User: An arginine stands out from one helix of my target, close to a pair of tyrosines. The protein is a predicted nucleic acid-binding protein from Treponema with a PIN domain, and the sequence may cover just one domain.

Target: MIGIDSCFLIDLYWQTSPRNKNARALYSKIANDESIQIAIYHNCFNEFLHVITDSRKFENPFSIKEAINVIDFWCDLDRVTVLYPTDTVLKRTLAWMNMYNLGRNRINDTQMASCYLSNNITSIITANPKDFEIFQSFELLDYTII

Starting minibinder: SLKEKVEKVKEASKELSENNDEAYDKIMEEFEEAIEEADGEVAEELKALASMAEGNRNRAVRASVQLEWSLVRLINKLS

Modelled complex:
């Protein structure tokens, strides 16, 4: 099972993203390989919705309704499992933030990584592999270099 | 077989998606060139139409992304 970062969802649906072609190429490989199971940390959807609807970033942002329709599509896929944090996930998140002296802007990334590890997910698809290398627990699949 | 027919639909859908990407790239380039030559109200109208075309592209790609996975799921159900 492979975890995804929210940047992958954003790059997939943001047509003018410099990483859109790479995101779509990886998506096609995943969709066509039935042996691949995907995990999505629940807050990735919140982050997707917040970013893709932002009229300050986009001239033609998604409407809220359009963004919800995307989220519903992903939630209905049988090869996709949405993951939610437990108290154990929170405890590891806080321990990692202390151990690595992480700042306030790292709580969401760190909790996502903690959630994936608690579910025995050690592969993450991300455009930002350096954000996760410090946890020394993951294979980082950087779609921007393929 | 039905599975083979659905596989052909998936291949045609992917080809359509690639052709649409190329066509939209061309349309946006043509809009940019036309906007550079225009002034005043004509330039503003062209910008609004270019924005409409970009919005249509976003919807087309969203549909293509979701159709591809749905067709793979159906093909595997027919296996």
């Amino acid at each position: 099972m492979i975890g995804i970062d929210s940047c992958f969802l954003i790059d997939l649906y943001w047509q003018t993203s410099p990483r859109n072609k790479n995101a779509r190429a990886l998506y096609s490989k995943i969709a066509n390989d039935e042996s691949i199971q995907i995990a999505i940390y629940h807050n990735c959807f919140n982050e997707f919705l917040h970013v893709i609807t932002d009229s300050r970033k986009f001239e033609n942002p998604f409407s809220i309704k359009e963004a919800i329709n995307v989220i519903d599509f992903w939630c209905d896929l049988d090869r996709v499992t949405v993951l939610y944090p437990t108290d154990t996930v929170l405890k590891r998140t806080l321990a990692w933030m202390n151990m690595y002296n992480l700042g306030r802007n790292r709580i969401n990334d760190t909790q996502m990584a903690s959630c994936y590890l608690s579910n025995n997910i050690t592969s993450i698809i991300t455009a930002n592999p350096k954000d996760f290398e410090i946890f020394q627990s993951f294979e980082l699949l950087d779609y921007t270099i393929i | 077989s039905l599975k083979e027919k659905v596989e052909k639909v998936k291949e045609a859908s992917k080809e359509l998606s690639e052709n649409n990407d190329e066509a939209y790239d061309k349309i946006m380039e043509e809009f940019e060139e036309a906007i550079e030559e225009a002034d005043g109200e004509v330039a503003e109208e062209l910008k609004a139409l270019a924005s409409m075309a970009e919005g249509n592209r976003n919807r087309a790609v969203r549909a293509s992304v979701q159709l591809e996975w749905s067709l793979v799921r159906l093909i595997n159900k027919l296996s």

Model: That arginine is the target's R24, and the binder faces its surroundings mainly with helix 4. Structures and outcomes here are computed, not measured, reflecting how a model judges each variant's interface. Each variant is made from the best design so far and compared with it.

User: How would S to E at binder position 51 change engagement with the target?

Model: Predicted engagement is about unchanged, so the starting design stays. In helix 3, glutamate keeps serine's backbone hydrogen bond to target N60, loses the side-chain one and sits near the like-charged target E59. This contact seems to matter little.

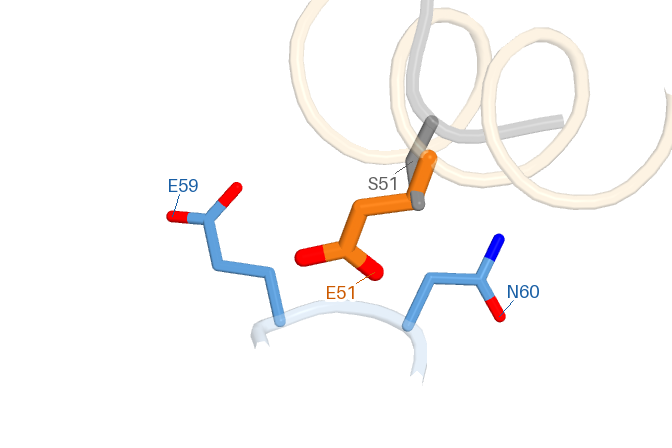
S to E at position 51 beside target E59 and N60, with the old side chain gray, the new one orange and target residues blue. Throughout, dashed lines are the polar contacts of just the one model drawn; the text follows the consensus of the predictions, so the two can differ.

User: I can only afford variants that improve binding. Does K to Q at position 10, V to K at 61 and N to F at 76 qualify?

Model: No, predicted binding drops sharply, and the model cannot place the binder reliably. The original residues hydrogen-bond to target N32, rest against target Q15 and R24, and hydrogen-bond to target E34, respectively. Lysine might repel R24, but no swap is isolated.

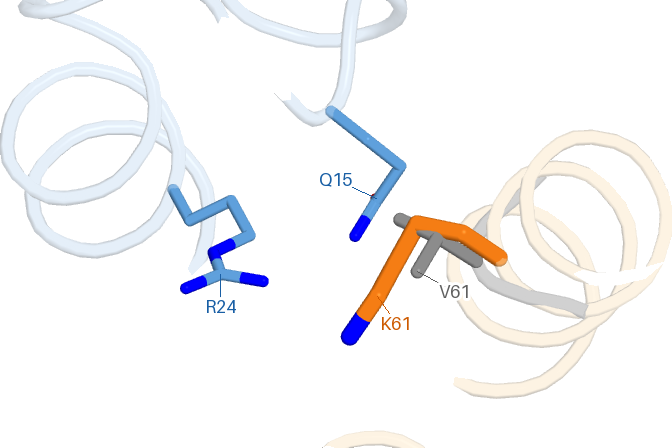
V to K at position 61, with target Q15 and R24.

User: Is R to M at position 62 beneficial, detrimental or neutral?

Model: Beneficial in the prediction, and it carries forward. Methionine gives up a salt bridge with target E66 but still lies against target Y13 and V70. That greasy patch probably prefers an uncharged chain.

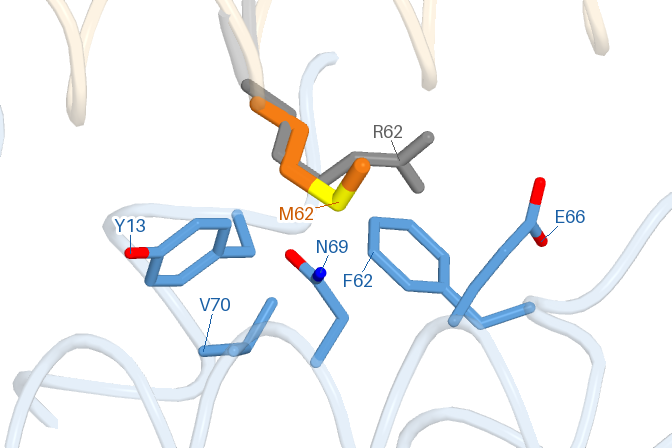
R to M at position 62, with target Y13, E66 and V70.

User: Is affinity likely to rise or fall with E to L at position 54, R to P at 57 and V to E at 65?

Model: It is predicted to fall steeply, with no dependable binding arrangement. Binder E54 and R57 contact target Q15, while V65 nestles among target L12, Y13 and Y27. Burying a charge there is a plausible cause, though the other swaps may contribute.

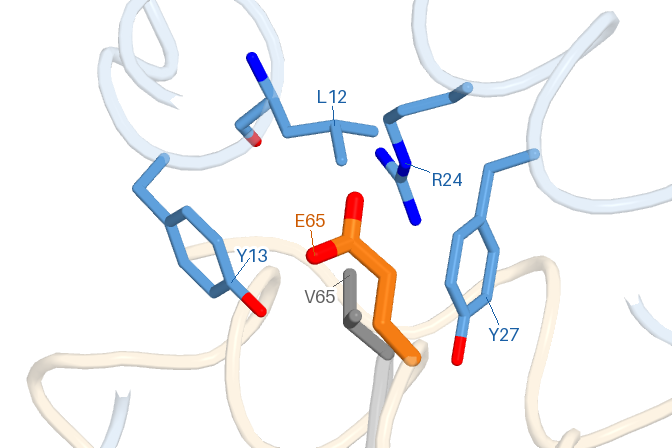
V to E at position 65, with target L12, Y13, R24 and Y27.

User: Does N to G at position 19, A to P at 60 and R to K at 73 leave less affinity than the best design so far?

Model: No, predicted affinity is much higher, and all three carry forward. Position 19 makes no lasting target contact, proline grazes target Q15, and the salt bridge from 73 shifts from target D76 to D78. Binder R59 also gains contacts along target N60, P61 and F62. Proline may settle the start of helix 4, but the credit belongs to the set.

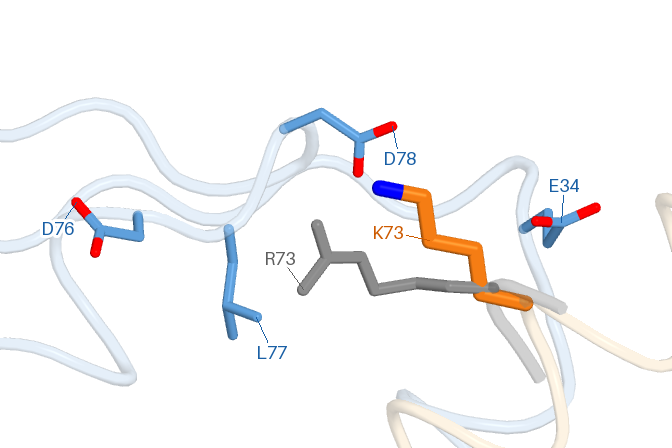
R to K at position 73, with target D76, L77 and D78.

User: What does E to R at position 68 do to engagement?

Model: It greatly weakens predicted engagement. Glutamate hydrogen-bonds to target S28 and N32, whereas arginine keeps only the S28 bond and brings positive charge near target R24. Binder S64 also loses its hydrogen bond to R24.

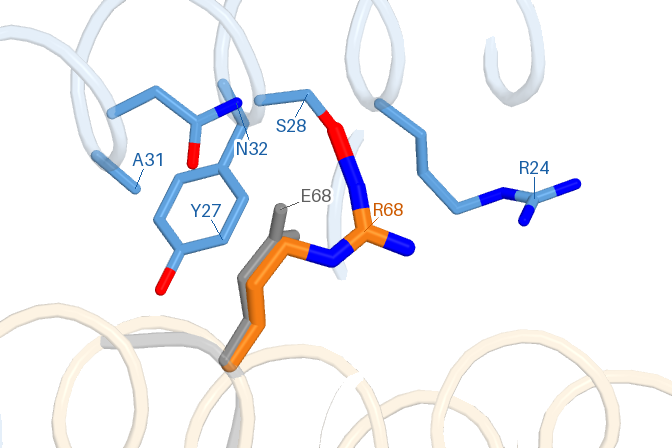
E to R at position 68, with target R24, S28 and N32.

User: Is M to D at position 62, V to L at 65 and Q to D at 66 worth my budget?

Model: No, predicted binding goes far down. D62 trades target Y13 and V70 for a salt bridge with target R24, L65 loses target Y27, and D66 puts charge against target F73. Together they probably spoil the hydrophobic fit.

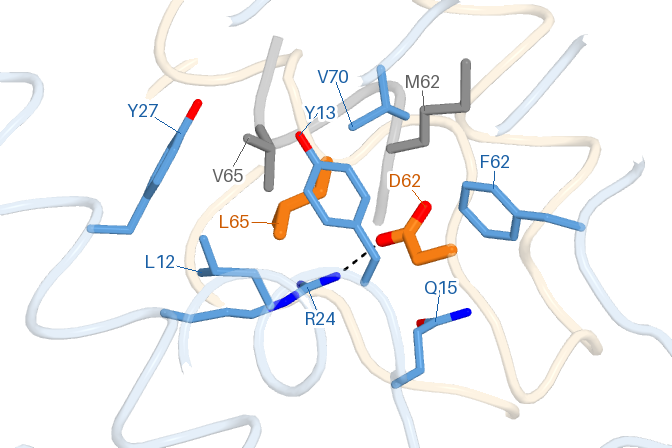
V to L at position 65 and M to D at 62, with target Y13, R24, Y27 and V70.

User: Which label fits Q to F at position 66?

Model: Beneficial, by prediction, so it joins the best design so far. Both side chains lie against target F73, but an aromatic ring likely suits that nonpolar partner better than an amide.

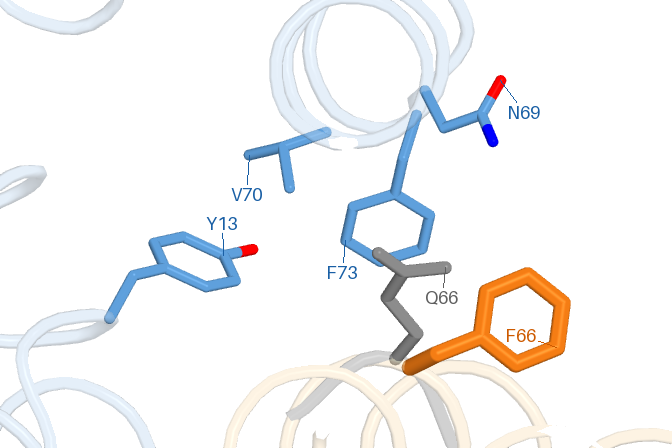
Q to F at position 66, with target Y13, V70 and F73.

User: Should S to K at position 64 gain or lose affinity?

Model: It is expected to lose a great deal. Serine hydrogen-bonds to target R24, while lysine merely brushes target S28, and binder E68 loses its salt bridge with R24. A long, positive chain seems to disrupt the network around that arginine.

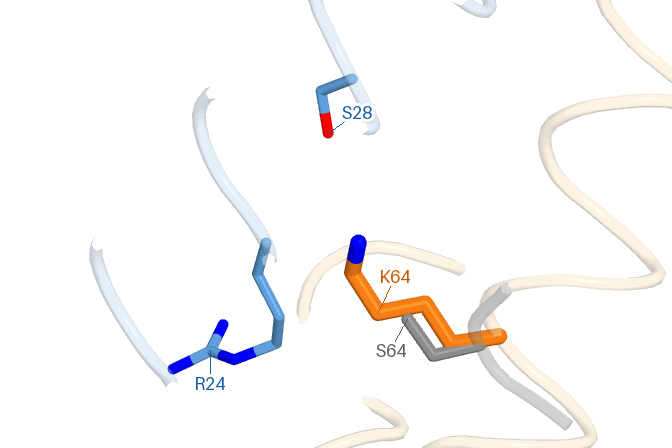
S to K at position 64, with target R24 and S28.

User: Does S to L at position 13 retain less affinity?

Model: Yes, less is predicted. This helix 1 serine only skims target R24, and leucine makes no lasting contact. Binder S64 loses its bonds to R24, so the extra bulk may act indirectly.

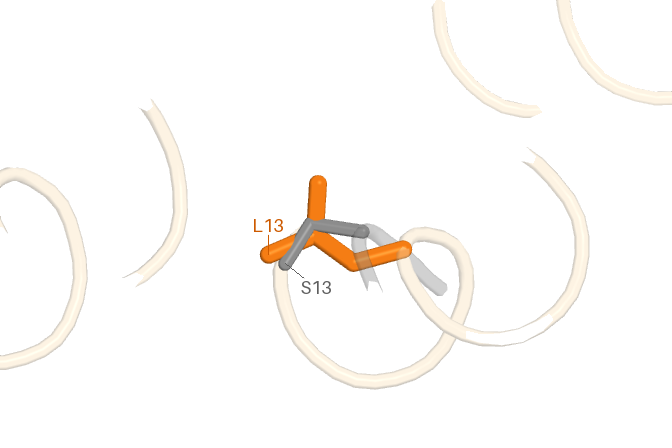
S to L at position 13, with no target residue close enough to be drawn.

User: How would E to H at position 68 affect engagement?

Model: Predicted engagement is much weaker. Histidine lies against target Y27, S28 and A31 and still hydrogen-bonds to N32, but the S28 bond and R24 salt bridge go. Added surface contact apparently cannot replace them.

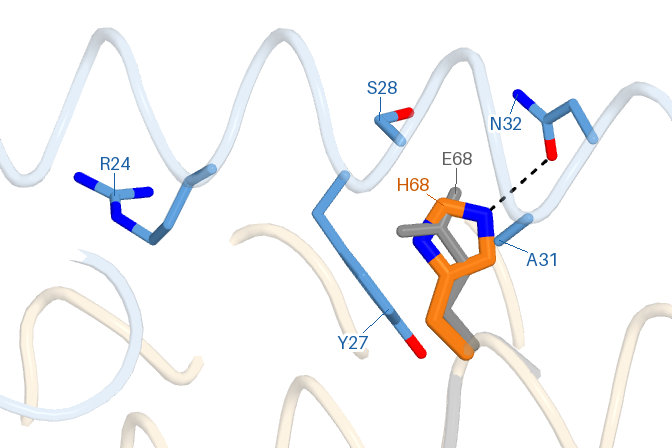
E to H at position 68, with target R24, Y27, S28, A31 and N32.

User: Does R to H at position 59 qualify as an improvement?

Model: No, predicted binding goes down. From its loop, arginine hydrogen-bonds to the backbone of target N60 and P61 and forms a salt bridge with target E66. Histidine still touches target F62 and hydrogen-bonds to E66, but probably lacks the reach and charge for the rest.

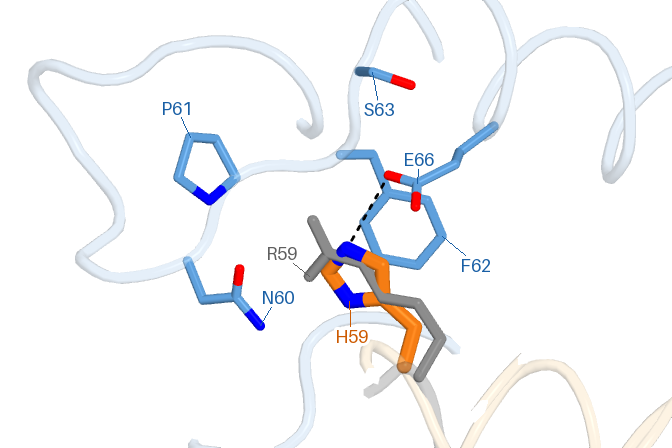
R to H at position 59, with target N60, P61, F62 and E66.

User: How would you label S to Y at position 17, R to L at 59 and W to L at 69?

Model: Strongly detrimental in the model, which finds no trustworthy placement. Binder S17 has a backbone bond to target Q15, and W69 spans target Y27, I30, A31, F73, L77 and R79. Leucine could hardly fill that space or make R59's bonds, though the blame cannot be divided.

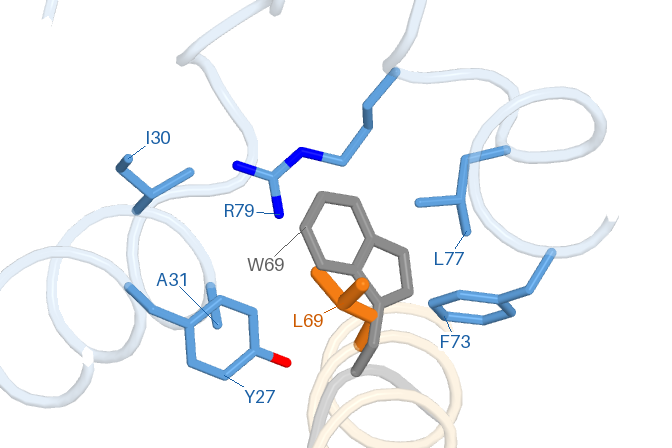
W to L at position 69, with target Y27, I30, A31, F73, L77 and R79.

User: Is affinity gained or lost with A to L at position 12, E to H at 68 and N to R at 76?

Model: Likely lost, according to the prediction. Position 12 stays clear of the target, and histidine again forfeits the salt bridge with target R24. R76 turns a hydrogen bond with target E34 into a salt bridge, which might explain why the drop is milder than with histidine alone.

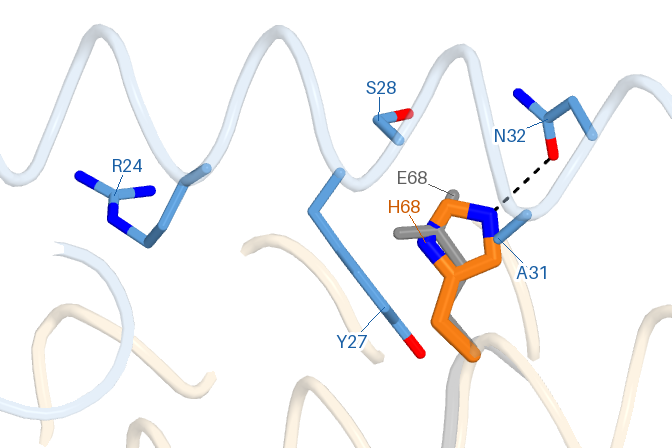
E to H at position 68, with target R24, S28 and N32.

User: Does V to E at position 72 hold less affinity than the best design so far?

Model: Yes, far less in the prediction. Valine sits against target A31 and N32. Glutamate loses that fit and approaches target E34, where like charges probably repel.

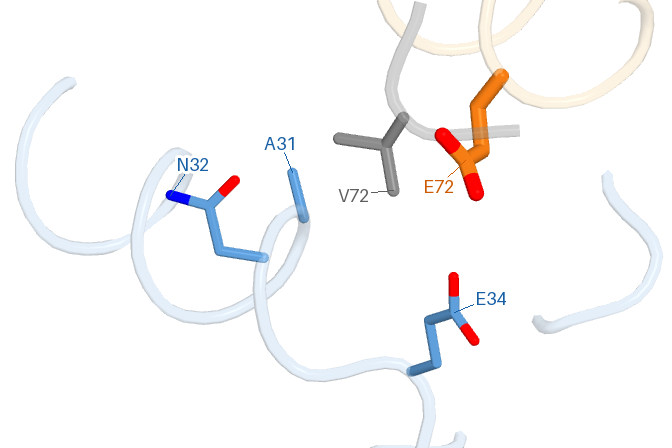
V to E at position 72, with target A31, N32 and E34.

User: How does engagement respond to R to F at position 59, M to I at 62 and E to R at 68?

Model: It is predicted to weaken drastically, leaving the binder's placement uncertain. R59's polar bonds, M62's fit against target Y13 and V70, and E68's network are all at stake. Arginine at 68 is damaging alone, so the others' share is unclear.

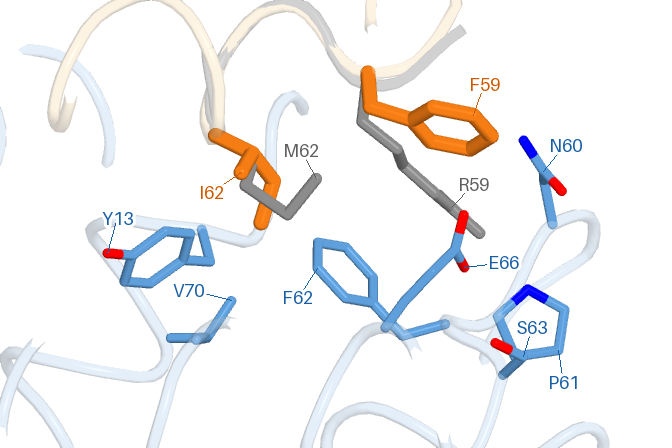
R to F at position 59 and M to I at 62, laid onto the earlier design's pose, with target Y13, N60, F62, E66 and V70.

User: Does E to Y at position 68 earn a place in my budget?

Model: No, predicted binding falls, though less than with arginine or histidine. Tyrosine covers target Y27, S28, A31 and N32 and keeps the N32 hydrogen bond, perhaps partly offsetting the lost R24 salt bridge and S28 bond.

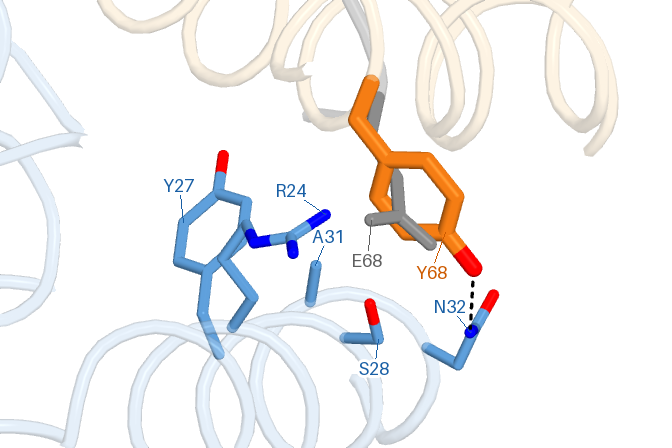
E to Y at position 68, with target R24, Y27, S28, A31 and N32.

User: Choose a label for K to R at position 14, S to R at 17 and E to K at 68.

Model: Highly detrimental, as modelled. Position 14 loses its faint target contact, R17 sits near target R24, and K68 loses the R24 salt bridge and the bond to target N32. Positive charge crowding R24 is a likely cause, without singling out one swap.

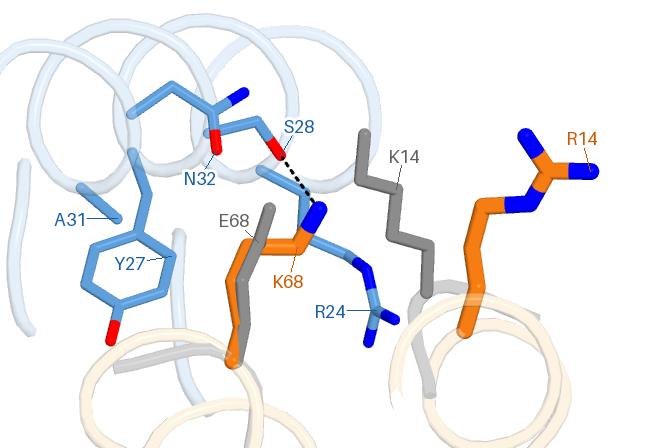
E to K at position 68 and K to R at 14, with target R24, S28 and N32.

User: Would P to N at position 60 gain or lose affinity?

Model: It is expected to lose affinity. Both residues only graze target Q15, so contacts don't explain it. Proline's rigidity may help shape the start of helix 4.

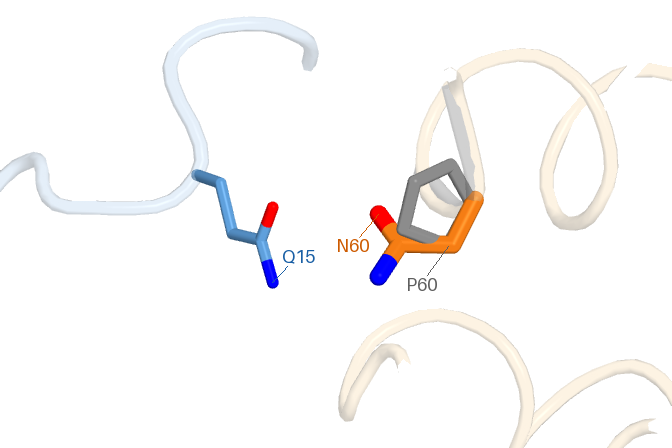
P to N at position 60, with target Q15.

User: Which design comes out best, and what does this target want?

Model: The best carries N to G at position 19, A to P at 60, R to M at 62, Q to F at 66 and R to K at 73. Its interface is confidently modelled, and its predicted binding far exceeds the start's.

Final design: SLKEKVEKVKEASKELSEGNDEAYDKIMEEFEEAIEEADGEVAEELKALASMAEGNRNRPVMASVFLEWSLVKLINKLS

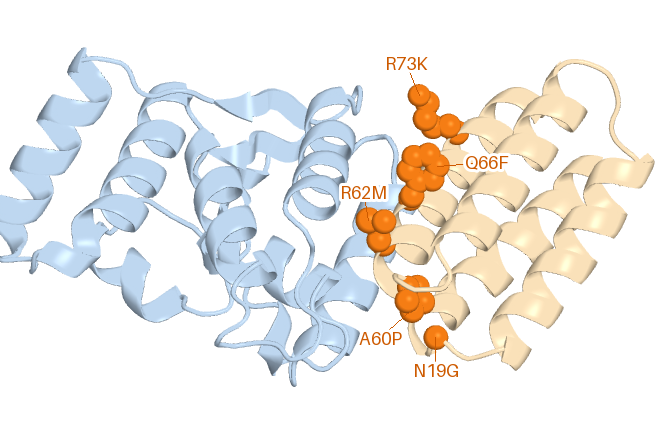
The final complex, target pale blue and binder pale orange, with side chains that differ from the start as orange spheres.

The predictions favor a hydrophobic face on helix 4, with methionine at 62 against target Y13 and V70, phenylalanine at 66 against target F73, and valine at 72 against target A31. Binder V65 and W69 also look central, though they change only alongside other swaps.

Around that face, they favor glutamate at 68 for target R24, S28 and N32, serine at 64 for R24, arginine at 59 for the target's N60 and P61 backbone and E66, and proline at 60. They disfavor positive charge near target R24, negative charge near target E34 or in the hydrophobic face, and extra bulk at binder position 13.